# Fitting a helical minibinder to a DUF7868 domain

We start with a 68-residue minibinder that lays two helices against its target, a DUF7868 domain-containing protein from Betaproteobacteria.

Target: MARSQTELLGANAGAVQFIGQSISTTVAMDSLVRKRVTANLEAVVAGESDTPGKVFLALEHVRAKRDALVFDVYIHANGLEAAGEDAGLKAGSIALFGVTAASQEEDGHAGEGNSYSIDISGIIDSLHLAGSLSDKVRVTLVSRYPIPEDVGLSIERIGIYRQG

Starting design: MSTLENLIKLYESEKSFEDKEKFYAKSLKLVRARQKSSGGNSKNLDELFDAFVKKFKKDVKEFERRRR

Predicted structure:
Amino acid sequence: MARSQTELLGANAGAVQFIGQSISTTVAMDSLVRKRVTANLEAVVAGESDTPGKVFLALEHVRAKRDALVFDVYIHANGLEAAGEDAGLKAGSIALFGVTAASQEEDGHAGEGNSYSIDISGIIDSLHLAGSLSDKVRVTLVSRYPIPEDVGLSIERIGIYRQG
Amino acid sequence: MSTLENLIKLYESEKSFEDKEKFYAKSLKLVRARQKSSGGNSKNLDELFDAFVKKFKKDVKEFERRRR
């Protein structure tokens, strides 16, 4: 049995469409799972463990009619901060390689799309140590160019997962 | 890069030197533990976060100077 397990902390309420320069959505996390994450971090700080767990943000079943889409990802604590980059912590960037092929319809059925993930462990560490990590985070995606509606960029679910 | 930028941003938002010191010490403990978990070694820590370490050392000197 692997020593690490993947466990869902939480997900946003439902599918989102990405039109324009940016979108934001809130991810509500299960309090018990979040407390397991923070208890592990406190054990590492206290020298009681040397194995901090990992935390990932996942964009699940992303669909679009155009490749070469890249956007920056920001995490905002407490859900009260401005959208975009001015109040958030930058998690990194995601390039949607292969998304159009994964989105192709076959026999009238929508393609499954692609899923993408980014390690946000450092952001979770920092928010916890600053006392700013609650059961909700806001996730903001910012594109280099405004995304036209006819690109059809959609994300079925945005989830946060722990591993370890 | 973004990890370092995020750490400095939150460090600078701490209002007292005592809180900055706690945040700094705890942050480095977590960074060191994650580096070891990924197969790195601790001698790279100061090189990876040179700007953060320099910022903290400068703040320590300023705090000590004001106390005489």
């Amino acid at each position: 049995m692997a020593r690490s397990q993947t466990e869902l902390l939480g997900a946003n309420a439902g599918a989102v469409q990405f039109i324009g320069q940016s979108i934001s959505t809130t991810v509500a996390m299960d309090s018990l799972v979040r407390k397991r994450v923070t208890a592990n971090l406190e054990a590492v700080v206290a020298g009681e463990s040397d194995t901090p767990g990992k935390v990932f943000l996942a964009l699940e079943h992303v669909r679009a009619k155009r490749d070469a889409l890249v956007f920056d990802v920001y995490i905002h604590a407490n859900g009260l901060e401005a959208a975009g980059e001015d109040a958030g912590l930058k998690a990194g960037s995601i390039a949607l390689f292969g998304v159009t092929a994964a989105s192709q319809e076959e026999d009238g059925h929508a393609g499954e799309g692609n899923s993408y993930s980014i390690d946000i462990s450092g952001i979770i560490d920092s928010l916890h140590l600053a006392g700013s990590l609650s059961d909700k985070v806001r996730v903001t995606l910012v594109s280099r160019y405004p995304i036209p509606e006819d690109v059809g960029l959609s994300i079925e679910r945005i989830g946060i997962y722990r591993q370890g | 890069m973004s990890t370092l930028e995020n750490l400095i941003k939150l460090y600078e938002s701490e209002k007292s030197f005592e809180d900055k010191e706690k945040f700094y010490a705890k942050s480095l403990k977590l960074v060191r533990a994650r580096q070891k978990s990924s197969g790195g070694n601790s001698k790279n820590l100061d090189e990876l976060f040179d700007a953060f370490v320099k910022k903290f050392k400068k703040d320590v000197k300023e705090f000590e100077r004001r106390r005489r």

The binder's first helix runs along target Gly88 to Lys90, with its Leu10 reaching the target helix that spans Asp125 to Ala130. Its second helix sets Phe23, Leu30 and Arg34 against that same helix and also covers target Val44, Val45 and Pro52. All structures and outcomes here are computed predictions, so experiments might tell a different story.

## 1. p.Leu30Phe

The p.Leu30Phe mutant is predicted to bind the target far worse. In the parent sequence, our best design so far, Leu30 nestles among target Val44, Val45, Asp125 and Leu129. With phenylalanine, the binder cannot be placed reliably, which suggests that the ring is too bulky for this hollow.

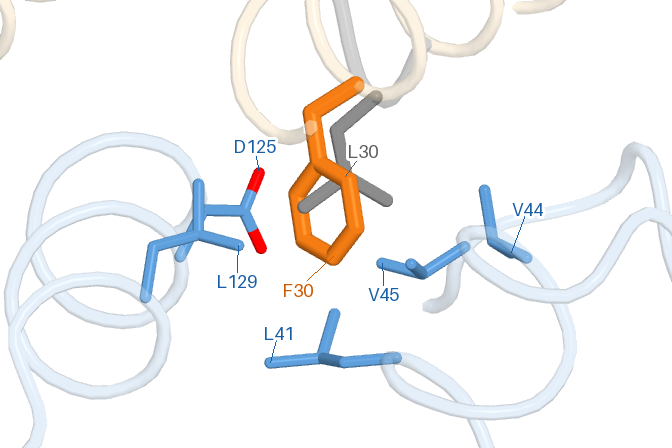
Here is p.Leu30Phe, old side chain gray and new orange, with target Leu41, Val44, Val45, Asp125 and Leu129 in blue. Throughout, dashed lines are the polar contacts of just the one model drawn; the text follows the consensus of the predictions, so the two can differ.

## 2. p.Arg34Leu

On this prediction, p.Arg34Leu would make binding much weaker. Binder Arg34 rests on target Pro52, hydrogen-bonds to the Gly53 backbone and forms a salt bridge with Asp125. Leucine can make neither polar interaction, plausibly why no dependable binding arrangement emerges.

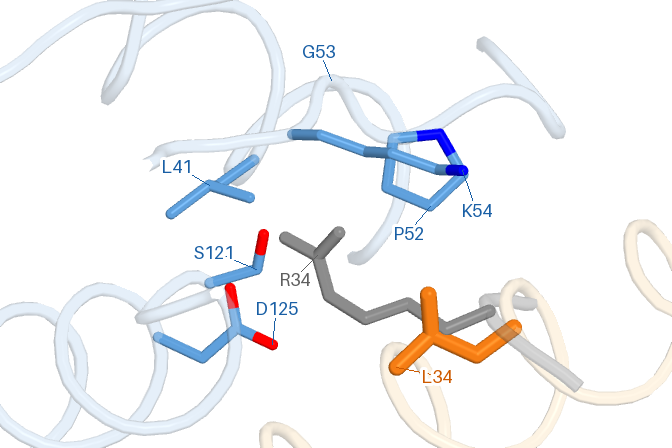
The p.Arg34Leu mutant is overlaid on the earlier pose, beside target Pro52, Gly53 and Asp125.

## 3. p.Asn6Arg

Relative to the parent sequence, p.Asn6Arg is expected to bind worse. This first-helix position stays against target Leu89 but trades a hydrogen bond to the Lys90 backbone for one to Ser132. The binder shifts, and its Ser2, Lys9 and Leu10 lose interactions along target Gly88 to Lys90, apparently outweighing the gain.

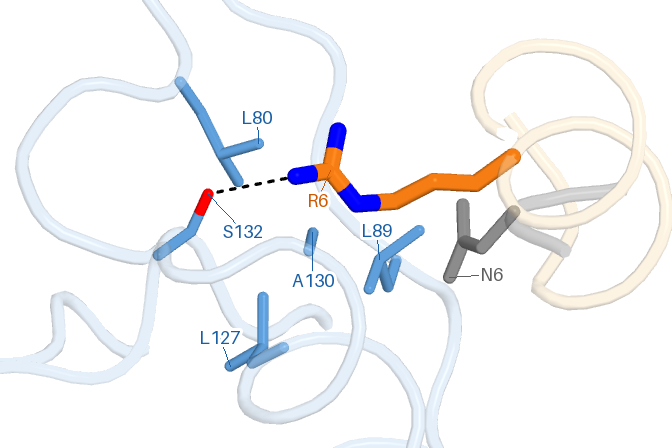
An overlay on the new pose shows p.Asn6Arg near target Leu89 and Ser132.

## 4. p.Tyr11Phe

With p.Tyr11Phe in place, predicted engagement is far worse than for the parent sequence. Neither ring at this first-helix position keeps steady contact with the target, although binder Ser2 now leaves target Lys90. The contacts do not explain why removing a hydroxyl costs so much.

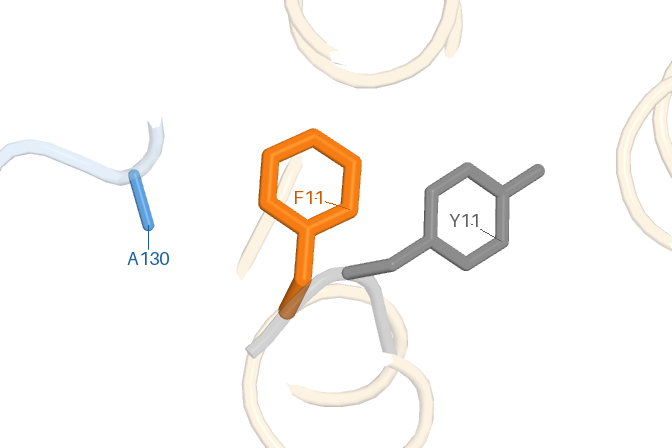
An overlay on the new pose shows p.Tyr11Phe with target Ala130.

## 5. p.Glu14Asp

The p.Glu14Asp mutant is predicted to bind less well. Glu14, in a binder loop, only grazes target Leu129 and Ala130. Aspartate keeps the charge but seems too short to maintain even that touch, and binder Leu10 also parts from target Leu127.

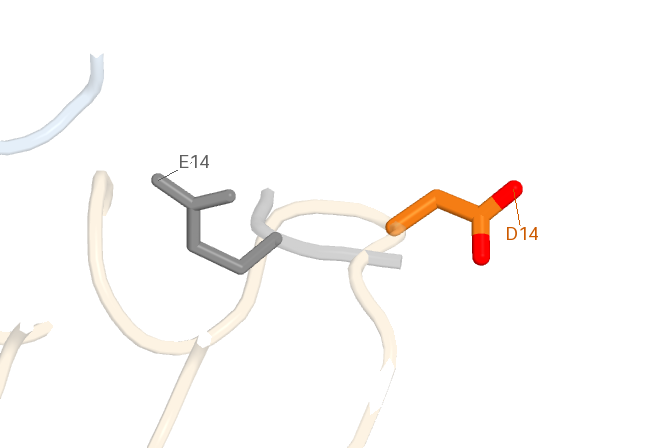
The p.Glu14Asp mutation is overlaid in the new pose, with no target residue nearby.

## 6. p.Phe23Leu

We expect p.Phe23Leu to weaken binding. From the second helix, Phe23 covers target Leu129 and Ala130, whereas leucine reaches only Leu129. The first helix gains contacts with target Gly122 and Ser126 but loses its hydrogen bonds to the Gly88 and Lys90 backbone, so the ring may help seat both helices.

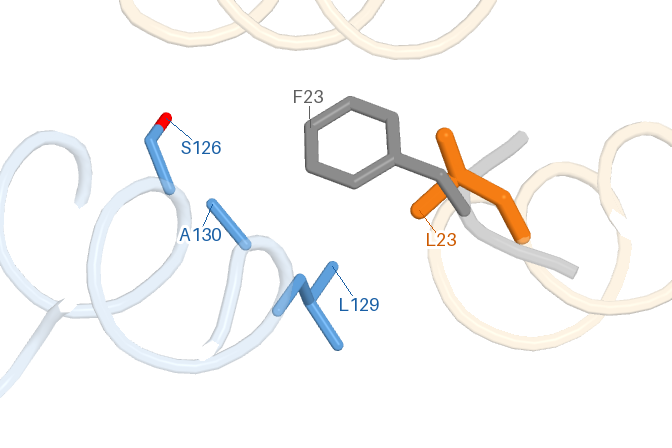
We see p.Phe23Leu facing target Ser126, Leu129 and Ala130.

## 7. p.Asn6Trp

Compared with the parent sequence, p.Asn6Trp is predicted to bind about the same. Tryptophan gives up asparagine's hydrogen bond but spreads across target Leu80, Leu89, Ser126 and Ala130. The binder shifts, shedding other first-helix contacts, while its Met1 pairs backbone to backbone with target Gly88 and Lys90. Gains and losses seem to cancel.

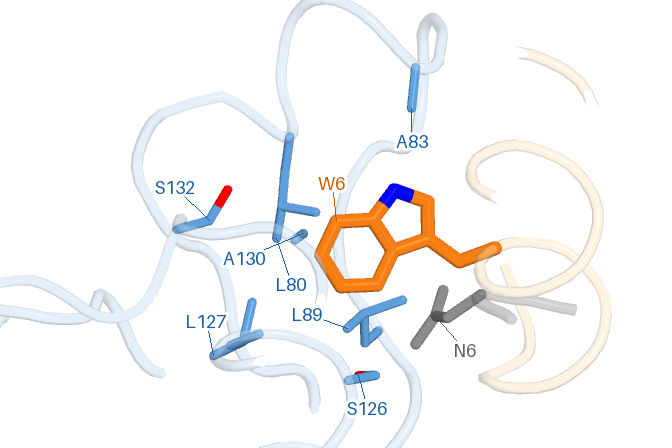
An overlay on the new pose shows p.Asn6Trp among target Leu80, Leu89, Ser126 and Ala130.

## 8. p.Glu14Leu

With p.Glu14Leu, the binder is predicted to engage the target better. The loop now settles against target Ala130, while binder Leu10 exchanges that residue for target Leu80. A nonpolar side chain presumably suits alanine's methyl group better than either glutamate or aspartate does. This mutant becomes our parent sequence.

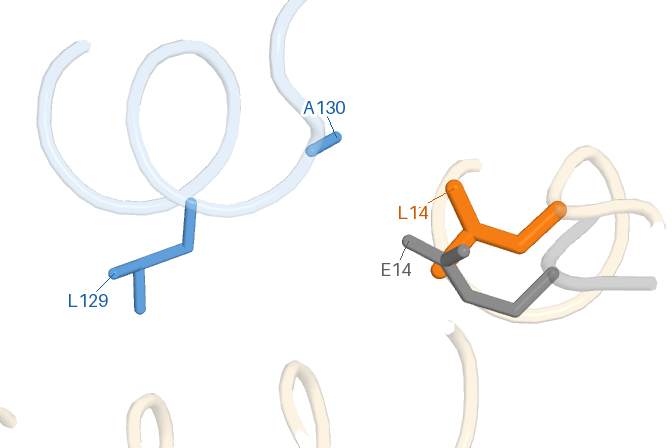
We see p.Glu14Leu beside target Leu129 and Ala130.

## 9. p.Lys26Arg

The p.Lys26Arg mutant is expected to bind about as well as its parent. On the second helix, arginine keeps lysine's contacts with target Val45 and Leu129 and adds a salt bridge to Glu42. Water competes for exposed charges, which may be why the bridge buys so little. We keep lysine.

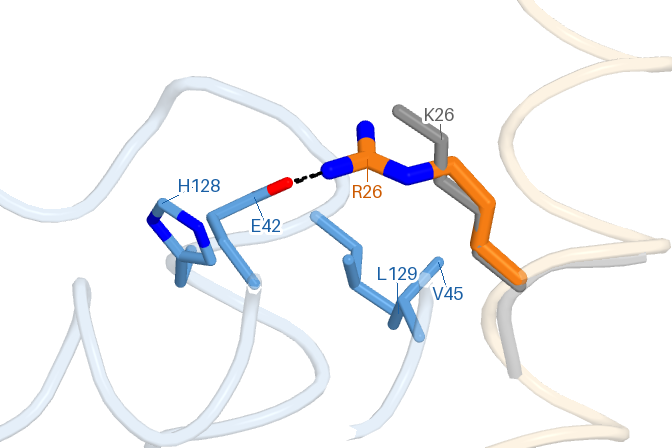
Target Glu42, Val45 and Leu129 appear with p.Lys26Arg.

## 10. p.Glu5Asp

As modelled, p.Glu5Asp would leave binding essentially unchanged. Neither acid at this first-helix position holds on to the target, and the charge is conserved. Elsewhere, binder Leu30 picks up target Leu41, without evident benefit.

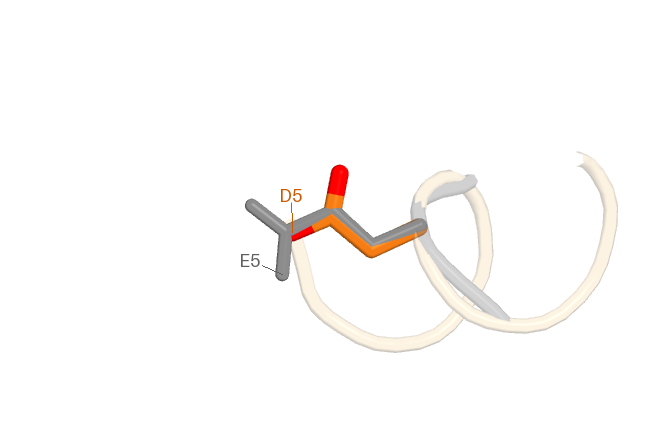
The p.Glu5Asp mutation appears with no target residue close by.

## 11. p.Leu7Phe

Relative to the parent sequence, p.Leu7Phe has much the same predicted affinity. Leu7 on the first helix just brushes target Ser126, and phenylalanine leans on it more fully. Covering a small polar residue with a ring perhaps offers little hydrophobic reward.

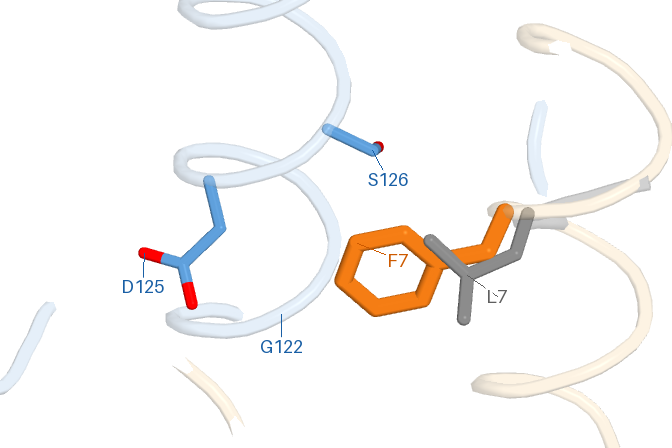
We see p.Leu7Phe near target Gly122, Asp125 and Ser126.

## 12. p.Phe23Ile

With p.Phe23Ile in place, computed binding falls far below that of the parent sequence. Here Phe23 spans target Ser126, Leu129 and Ala130, but isoleucine retains only Leu129. As with leucine, the first helix loses its hydrogen bonds to target Gly88 and Lys90. Neither branched side chain seems able to replace the broad ring.

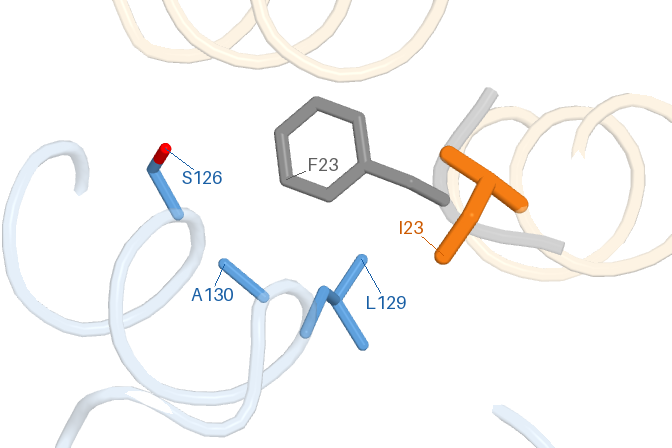
Target Ser126, Leu129 and Ala130 appear with p.Phe23Ile.

## 13. p.Ser2Met

The p.Ser2Met mutant is expected to bind worse. Ser2, at the start of the first helix, lightly touches target Lys90 in the parent sequence, while methionine lies against target Gly122 instead. The longer chain may draw this end of the helix toward a less favorable seat.

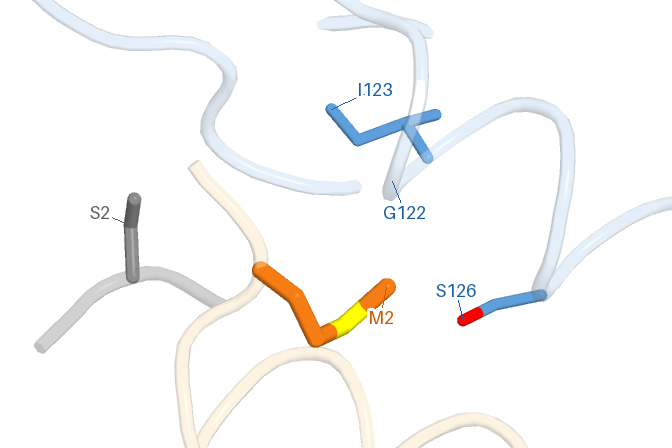
An overlay on the new pose shows p.Ser2Met by target Gly122, Ile123 and Ser126.

## 14. p.Ala33Leu

On this prediction, p.Ala33Leu would make little difference to binding. Alanine on the second helix sits against target Pro52; leucine leaves it and merely skims Val44. Binder Leu30 also gains target Leu41, perhaps offsetting the loss.

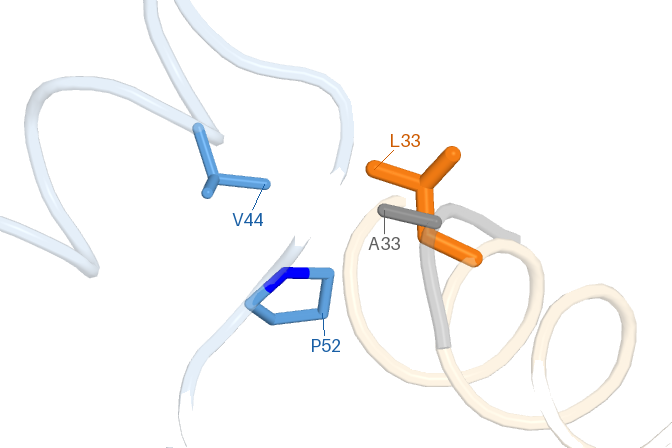
We see p.Ala33Leu with target Val44 and Pro52.

## 15. p.Arg34Leu

Against the parent sequence that now carries Leu14, p.Arg34Leu is again predicted to bind far worse. Arginine's links to target Pro52, Gly53, Ser121 and Asp125 all disappear, and leucine finds no lasting partner. Even the distant binder Leu14 lets go of target Ala130, suggesting that arginine anchors the whole interface.

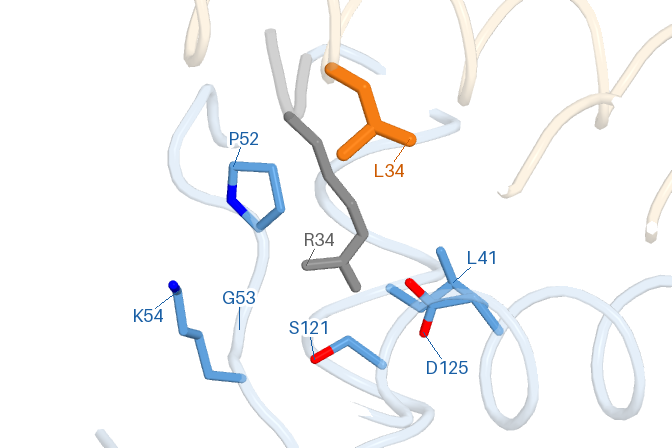
Target Pro52, Gly53, Ser121 and Asp125 appear with p.Arg34Leu.

## 16. p.Ser37Thr

With p.Ser37Thr, the binder is expected to engage the target about as well as the parent sequence does. Both side chains make only glancing contact from the second helix with target Asp50, Thr51 and Pro52, so the added methyl apparently has little to do.

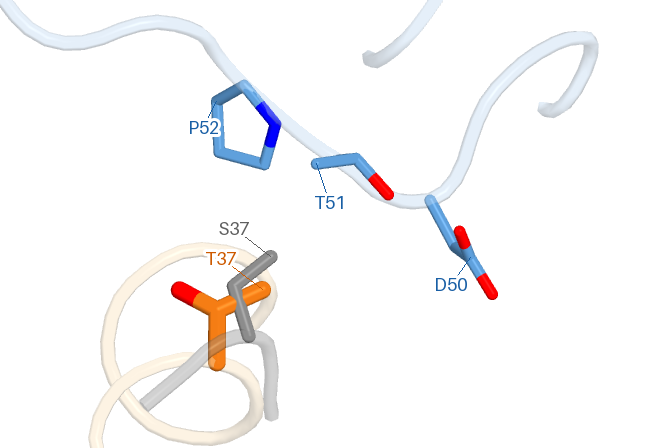
We see p.Ser37Thr beside target Asp50, Thr51 and Pro52.

## 17. p.Gln35Ile

The p.Gln35Ile mutant is predicted to bind better, and we keep the mutation. Neither residue has a persistent target partner, so the contacts offer no explanation. Isoleucine might steady the second helix next to binder Arg34, but that is conjecture.

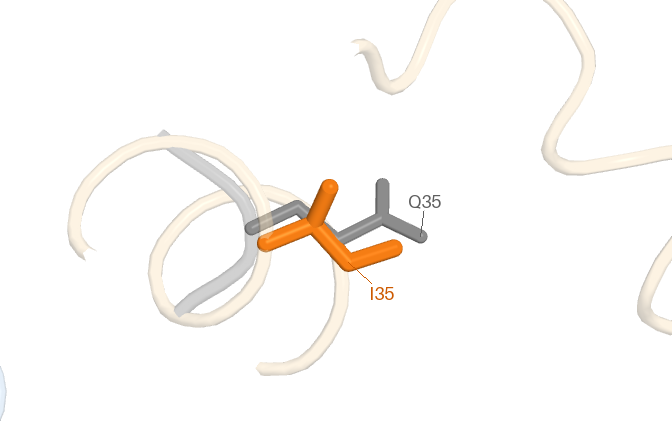
The p.Gln35Ile mutation appears with no target residue in range.

## What this target wants

The best design carries p.Glu14Leu and p.Gln35Ile. It is predicted to bind far better than the starting design, through a confidently modelled interface.

Final design: MSTLENLIKLYESLKSFEDKEKFYAKSLKLVRARIKSSGGNSKNLDELFDAFVKKFKKDVKEFERRRR

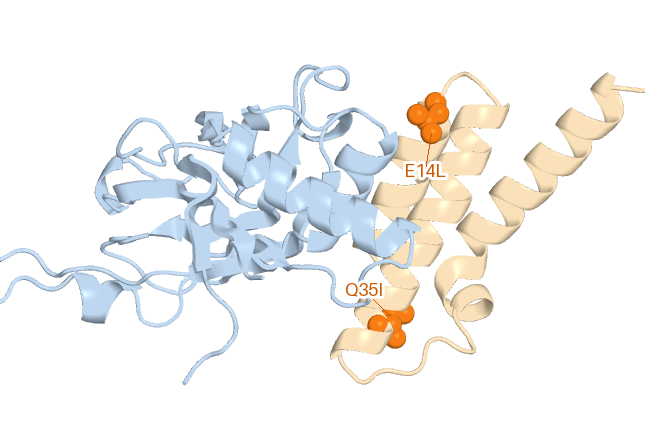
The final complex shows the target in pale blue, the binder in pale orange and the mutated side chains as orange spheres.

On the binder's second helix, the predictions favor an aromatic Phe23 over target Leu129 and Ala130, an aliphatic Leu30 beside target Val44 and Val45, and a positively charged Arg34 bridging target Gly53 and Asp125. On the first helix, they favor a nonpolar Leu10, with Asn6 and Lys9 hydrogen-bonding to the target backbone, although tryptophan at position 6 does about as well in a shifted pose. They also prefer leucine at binder position 14, against target Ala130, and, for unclear reasons, isoleucine at 35 and tyrosine at 11.

The binder changes they discourage are a bulky ring at 30, a smaller aliphatic residue at 23, leucine at 34, an acid at 14, arginine at 6 and methionine at 2. Extra contact at the margins, such as a salt bridge to target Glu42, brings no clear predicted gain.